Designing a nanobody against ribosomal protein uS17

The binder covers a patch of Candidatus Levybacteria small ribosomal subunit protein uS17 where strands and loops display hydrophobic side chains among charged ones. All structures and binding effects here are computational predictions, with no experimental measurements behind them.

Target: MDRREFWKMKKIFEGTVTSVKMQKTVVIEIVRKSPHPLYGKLLRRSKKVKADTGDLQLNVGDKVKILETRPISKEKHFRVIEVIK

Starting nanobody: EVQLVESGGGLVQAGGSLRLSCAASGFTEDYYIMYWYRQAPGKEREWVAAIFASGSTNYADSVKGRFTISRDNSKNTVYLQMNSLKPEDTAVYYCNVTLVSADYGYTSYWGQGTQVTVSS

Predicted complex (target, then binder):
């Protein structure tokens, strides 16, 4: 599954909290590993998104599920729906 | 119409236990978070525990190992089992359901609260 198909097909993503500096907002890193189309070896690709946490208290390193929603702001259009740990 | 009805609060000695209940109804969303919050006099309301639609749970550090959140889907009821209670746990405890949707994001509903008083 290429990058465009992945994002078009899903509203729910799993990722790891990388920053908790902002109030009610965390930065989530979403990692995908896929074979390079020319070389076949695994490539690590990642994207960082901002997610609204509501009142949840999260720490760097926490694993979460997030839901893509209508944007809260230009950069913030995800909300945490689960903390996996 | 979302409705939340809490019960189970009361007076208990330190070291004791209480079980709070929250009867929830009136929502059908696939993604939601149910919380217990508490508010001590003169303090801001703080979250205590969360249970997600999947059944997974999360706890504030101050209550880990002492409090357990659970859900009975047949009654649509959420519980908070509070063990090893301390005077610092004295507060009004609130049930909250937060619905999560692509169109509206988070939408929260609150219960009326139930008083928990822990005497030393």
């Amino acid at each position: 599954m290429d990058r465009r198909e992945f994002w078009k097909m899903k509203k729910i993503f799993e990722g790891t909290v990388t920053s908790v500096k902002m109030q009610k907002t965390v930065v989530i890193e979403i990692v995908r590993k896929s074979p390079h189309p020319l070389y076949g070896k695994l490539l690590r690709r990642s994207k960082k998104v901002k997610a609204d946490t509501g009142d949840l208290q999260l720490n760097v390193g926490d694993k979460v599920k997030i839901l893509e929603t209508r944007p809260i702001s230009k950069e913030k259009h995800f909300r945490v729906i689960e903390v996996i740990k | 119409e979302v409705q939340l009805v809490e019960s189970g609060g009361g007076l208990v000695q330190a070291g004791g236990s209480l079980r709070l209940s929250c009867a929830a109804s009136g929502f059908t969303e696939d993604y939601y978070i149910m919380y217990w919050y508490r508010q001590a006099p003169g303090k801001e309301r703080e979250w205590v525990a969360a249970i997600f639609a999947s059944g997974s749970t999360n706890y504030a550090d101050s209550v880990k190992g002492r409090f357990t959140i659970s859900r009975d889907n047949s009654k649509n009821t959420v519980y908070l089992q509070m063990n090893s209670l301390k005077p610092e746990d004295t507060a009004v405890y609130y049930c909250n359901v937060t619905l999560v949707s692509a169109d509206y994001g988070y939408t929260s509903y609150w219960g009326q609260g139930t008083q928990v008083t822990v005497s030393s």

Residues are numbered sequentially along each chain, not by an antibody scheme. Initially, binder Tyr31, Phe52 and Val100, one from each binding loop (CDR1 to CDR3), gather around target Ile81, while binder Ser54 and Ser56 hydrogen-bond to target Glu82. Each mutant alters the working design, the best binder so far, and is compared with it.

1. With glutamate 29 to arginine in CDR1, predicted binding drops. Neither side chain touches the target steadily, so the contacts do not explain the cost of this charge reversal. Glu29 stays.

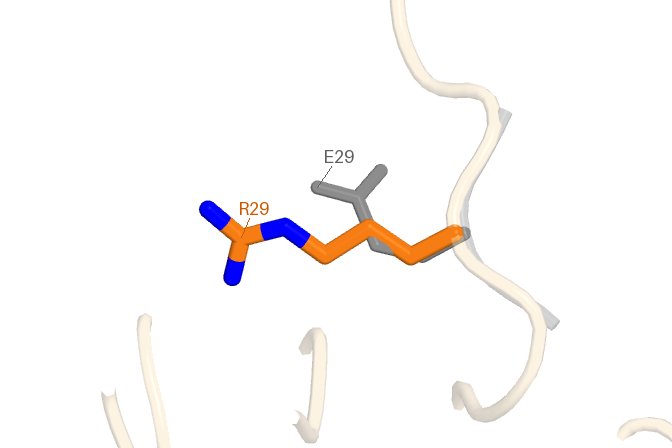
Glutamate 29 to arginine, with no target residue near enough to draw; close-ups show old side chains in gray, new ones in orange and target residues in blue. In every panel, a dashed line is a polar contact in that particular model; a bond that most other predictions lack is treated as absent in the text.

2. For serine 101 to alanine in CDR3, modelled binding deteriorates. Serine grazes target Leu67 and Thr69, whereas alanine makes no steady contact. Despite gains elsewhere, binder Tyr106 leaves target Thr53 and Gly54, suggesting that the hydroxyl helps position the loop. Ser101 stays.

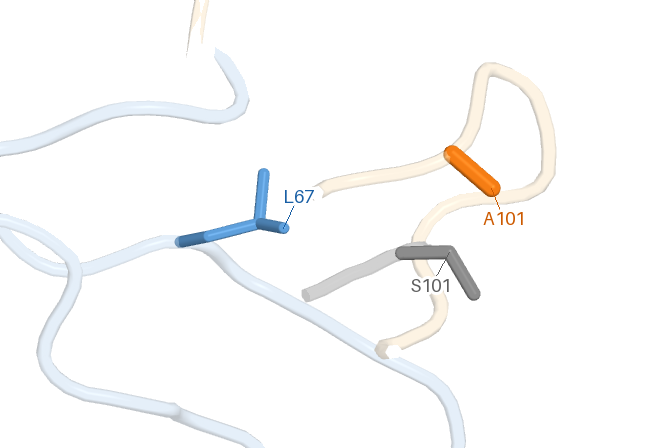
Serine 101 to alanine, beside target Leu67.

3. The predicted outcome of tyrosine 31 to valine, serine 54 to threonine and valine 100 to threonine is a large loss of binding. No reliable pose emerges. Shrinking one partner of target Ile81 and making another polar may weaken the hydrophobic cluster, but the three effects cannot be separated. All are discarded.

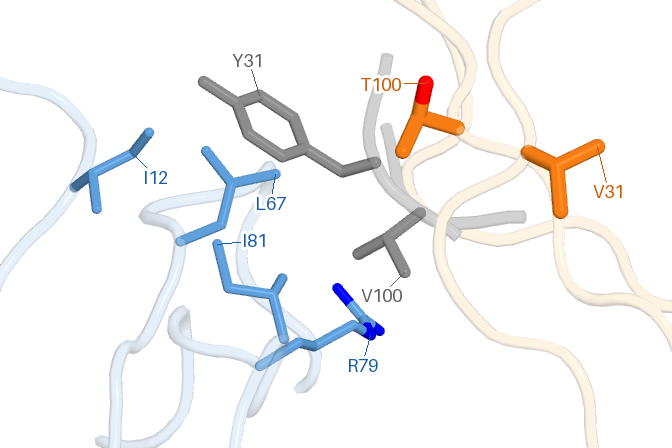
Tyrosine 31 to valine and valine 100 to threonine, overlaid on the earlier pose with target Ile12, Leu67, Arg79 and Ile81.

4. Given asparagine 58 to tryptophan, valine 100 to phenylalanine and serine 108 to arginine, predicted binding rises. In CDR2, where asparagine only brushed the target, Trp58 lies against its Leu58, Asp62 and Val83 and hydrogen-bonds to its Gln57 backbone. Phe100 keeps target Ile81 and adds Arg79. Position 108, previously unengaged, forms a salt bridge with target Asp55. Broader packing and charge pairing plausibly both help, and this becomes the working design.

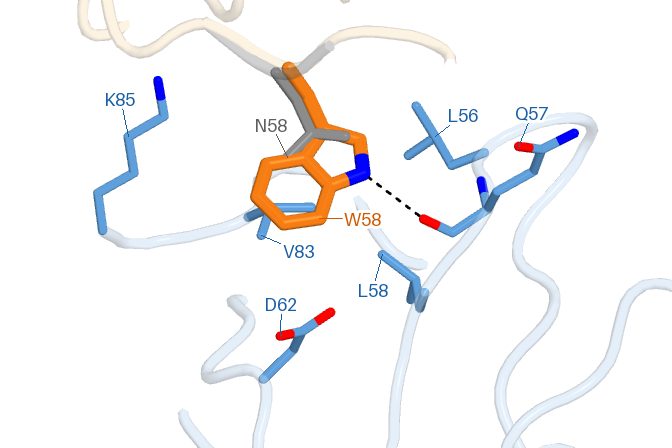
Asparagine 58 to tryptophan, with target Leu56, Gln57, Leu58, Asp62, Val83 and Lys85.

5. For glutamate 29 to tyrosine, tyrosine 31 to aspartate and alanine 102 to serine, computed binding deteriorates sharply. The complex cannot be modelled with confidence. Positions 29 and 102 had little or no contact, but Tyr31 covered target Ile12 and Ile81, which would poorly suit a carboxylate. That is the likeliest cause, though it is not isolated. None is kept.

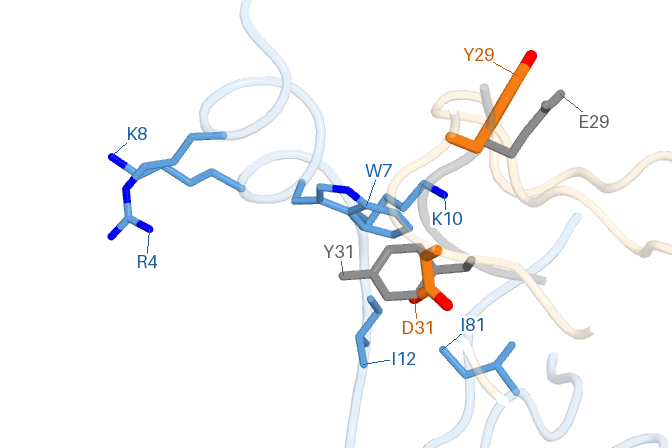
Tyrosine 31 to aspartate and glutamate 29 to tyrosine, near target Arg4, Trp7, Lys8, Ile12 and Ile81.

6. The outcome of tyrosine 35 to leucine in CDR1 is a predicted gain in binding. Tyrosine rested on target Leu56, which leucine hardly reaches, but binder Phe100 now meets target Leu67. The smaller side chain may let its neighbours settle more favorably. Leu35 joins the working design.

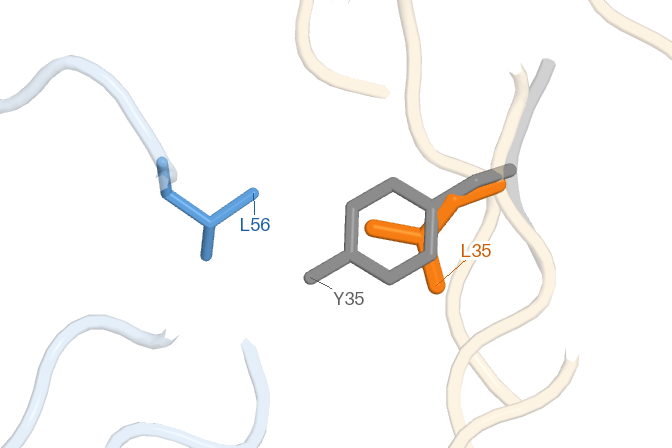
Tyrosine 35 to leucine, beside target Leu56.

7. With threonine 28 to serine, serine 54 to glycine and aspartate 103 to tyrosine, predicted binding drops steeply. The pose is uncertain. Thr28 had no steady partner, but glycine removes the hydroxyl that bonded to target Glu82. Tyrosine removes a negative charge near target Arg70, which Asp103 held through its backbone. Either loss could matter, and the mutant is set aside.

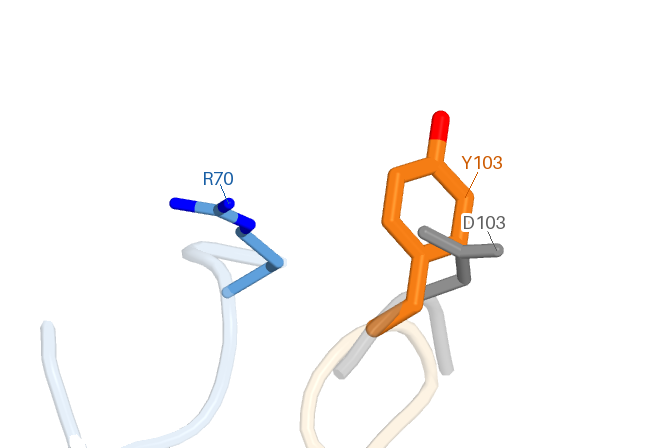
Aspartate 103 to tyrosine, beside target Arg70.

8. For alanine 50 to aspartate and tyrosine 106 to valine, modelled binding deteriorates greatly. No dependable pose is found. Aspartate brings charge to a position that skimmed hydrophobic target Leu56, and valine removes the ring that lay on target Arg79. Both are plausible liabilities, and neither is kept.

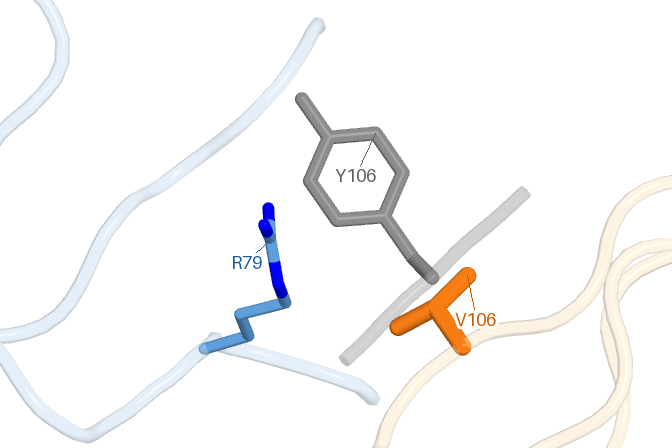
Tyrosine 106 to valine, beside target Arg79.

9. The predicted outcome of serine 56 to tyrosine in CDR2 is no real change in binding. A hydrogen bond to target Glu82 gives way to packing against target Val83 and Lys85, apparently an even trade. The working design keeps serine.

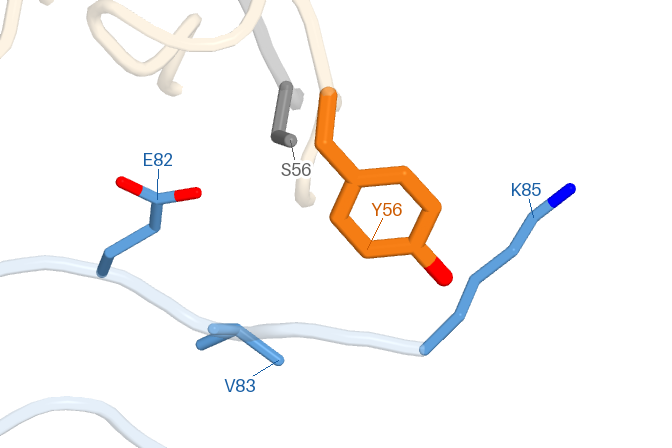
Serine 56 to tyrosine, with target Glu82, Val83 and Lys85.

10. Given serine 56 to asparagine and alanine 102 to serine, predicted binding rises. Asn56 preserves the bond to target Glu82. Ala102 only grazed target Lys11 and Arg70, whereas Ser102 rests against Phe6 in a target helix. Binder Tyr31 leaves target Ile12 but bonds to the Ile81 backbone, binder Asp103 gains a salt bridge with target Arg70, and binder Tyr104 meets target Thr69. The benefit may come from this wider adjustment. Both mutations are carried forward, their separate shares unknown.

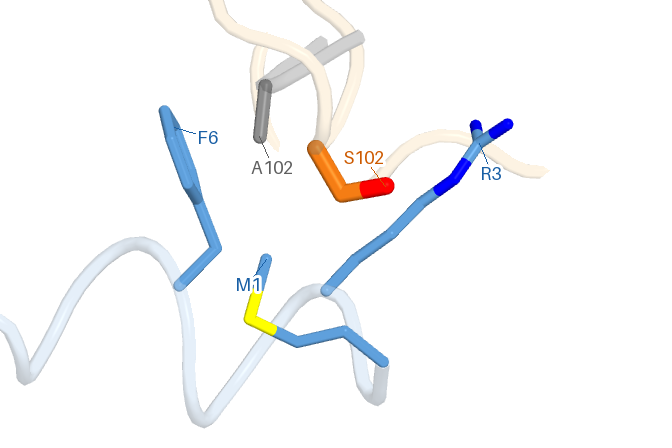
Alanine 102 to serine, with the earlier binder overlaid on the mutant's pose near target Met1, Arg3 and Phe6.

11. For isoleucine 33 to tryptophan and serine 54 to histidine, computed binding deteriorates. His54 still bonds to target Glu82, and Trp33 adds target Leu56 and a bond to the Ile81 backbone. However, the pose shifts: binder Tyr31 loses its own bond to that backbone, Phe52 leaves target Ile81, and Phe100 leaves target Leu67. The added bulk seems to displace useful neighbours, and the pair is dropped.

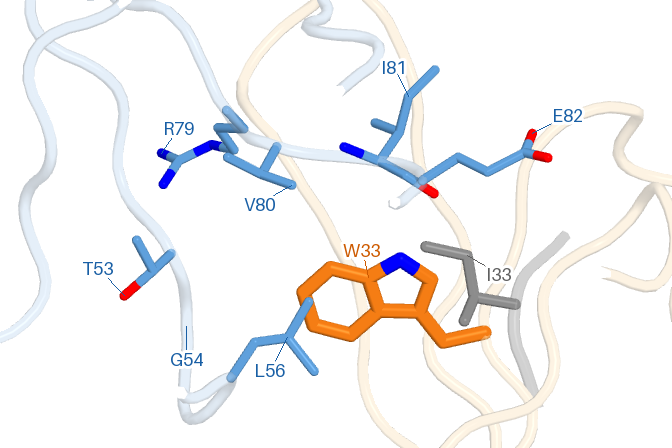
Isoleucine 33 to tryptophan, among target residues including Leu56, Arg79, Ile81 and Glu82.

12. The outcome of tryptophan 58 to asparagine is a large predicted loss of binding. Asparagine keeps the bond to the target's Gln57 backbone and touches its Leu56, but gives up Asp62 and Val83. The binder shifts, and its Asp103 loses the salt bridge to target Arg70. This single reversal isolates the value of Trp58, probably its broad ring, which is retained.

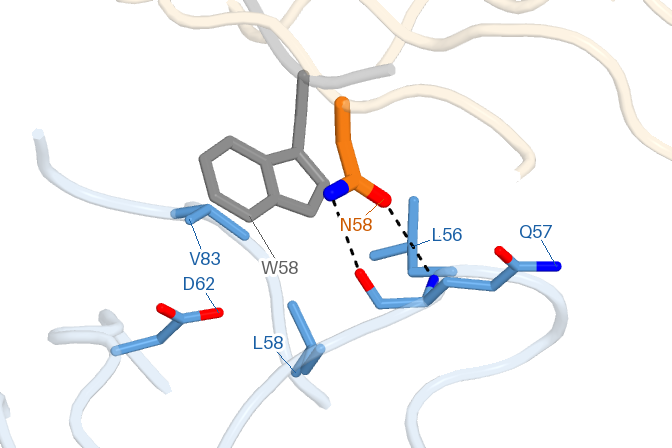
Tryptophan 58 to asparagine, with target Leu56, Gln57, Leu58, Asp62 and Val83.

13. With threonine 98 to serine and tyrosine 106 to phenylalanine, both in CDR3, predicted binding drops. Phe106 still lies on target Arg79, but position 98 loses its faint contact there. Binder Asp103 loses its salt bridge, and Tyr104 its backbone bond, to target Arg70. The missing methyl or hydroxyl may help shape the loop, so small deletions need not be harmless. Neither is adopted.

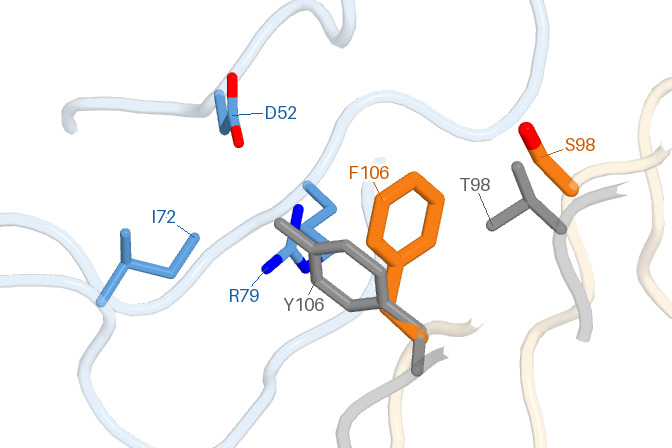
Tyrosine 106 to phenylalanine and threonine 98 to serine, with target Asp52, Ile72 and Arg79.

14. For aspartate 30 to methionine and phenylalanine 52 to lysine, modelled binding deteriorates severely. No credible pose results. Asp30 merely brushed target Arg4, whereas Phe52 spanned target Leu56, Ile81, Glu82 and Val83. Placing a charge on that largely hydrophobic patch is the more probable cause. Both are discarded.

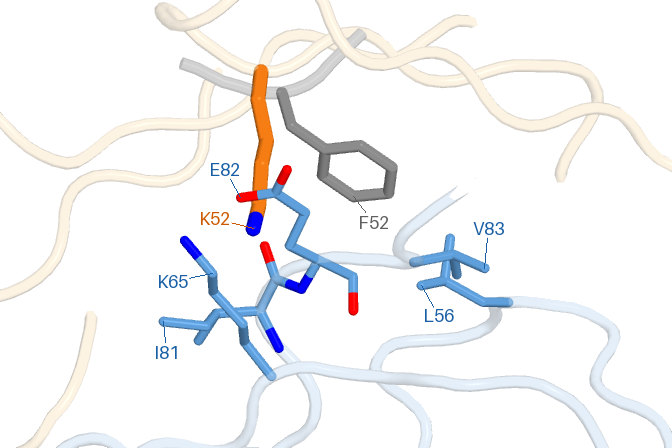
Phenylalanine 52 to lysine, overlaid on the earlier pose with target Leu56, Lys65, Ile81, Glu82 and Val83.

15. The predicted outcome of tryptophan 58 to asparagine with threonine 98 to isoleucine is a large loss of binding. Position 58 again gives up target Asp62 and Val83, and Ile98 finds no steady partner. Removing tryptophan was very costly by itself, so little can be inferred about isoleucine. The working design stands.

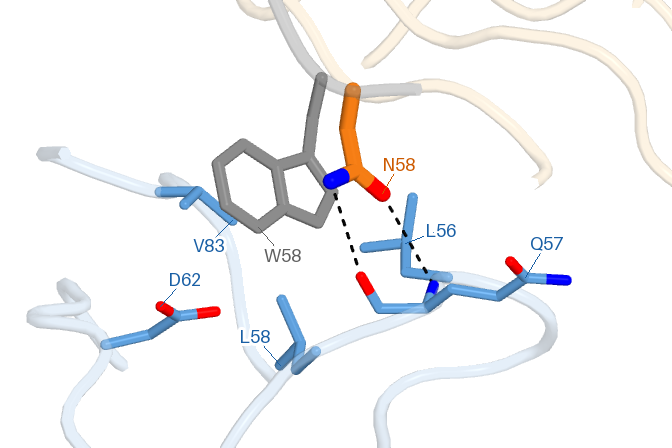
Tryptophan 58 to asparagine, near target Gln57, Asp62 and Val83.

16. Given phenylalanine 52 to tyrosine and phenylalanine 100 to methionine, predicted binding drops sharply. The pose is unreliable. Tyrosine adds a hydroxyl at the hydrophobic patch around target Ile81, and methionine replaces a ring that reached target Trp7, Leu67, Arg79 and Ile81. Either could spoil a close fit, and neither is kept.

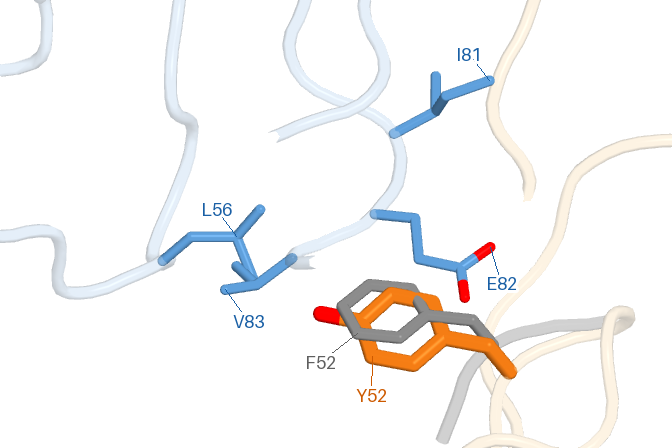
Phenylalanine 52 to tyrosine, with target Leu56, Ile81, Glu82 and Val83.

The best design is mutant 10, carrying Leu35, Asn56, Trp58, Phe100, Ser102 and Arg108. It is predicted to bind far better than the starting nanobody, with moderate confidence in the modelled interface.

Final nanobody: EVQLVESGGGLVQAGGSLRLSCAASGFTEDYYIMLWYRQAPGKEREWVAAIFASGNTWYADSVKGRFTISRDNSKNTVYLQMNSLKPEDTAVYYCNVTLFSSDYGYTRYWGQGTQVTVSS

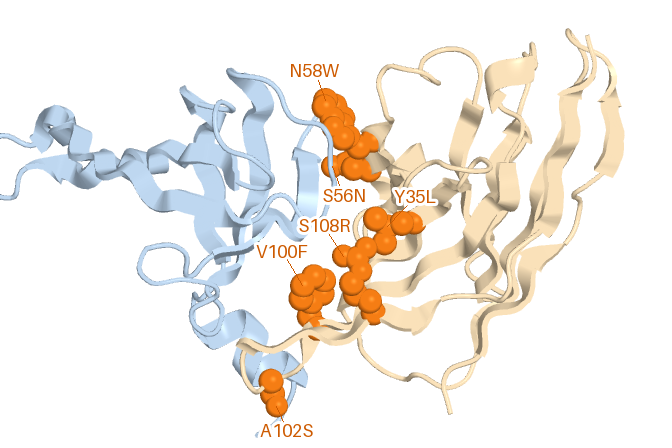
The final complex, with the target in pale blue, the binder in pale orange and side chains that differ from the start as orange spheres.

The predictions favor a binder that covers target Ile81 and the nearby Leu56, Leu67 and Val83 with aromatic and aliphatic side chains: Tyr31, Ile33, Phe52 and Phe100. Trp58, against target Asp62 and Val83, has the clearest individual support, and leucine is preferred to tyrosine at binder position 35.

Around this core, the models favor small hydrogen-bonding residues at binder positions 54 and 56 for target Glu82, although tyrosine is tolerated at 56. Binder Arg108 and Asp103 supply opposite charges for target Asp55 and Arg70, Tyr106 lies on target Arg79, and Glu29 and Ser101 are worth keeping. Changes to avoid, judged mostly from combined mutations, are charge or added polarity in the hydrophobic core, loss of its rings, and extra bulk at positions 33 and 54.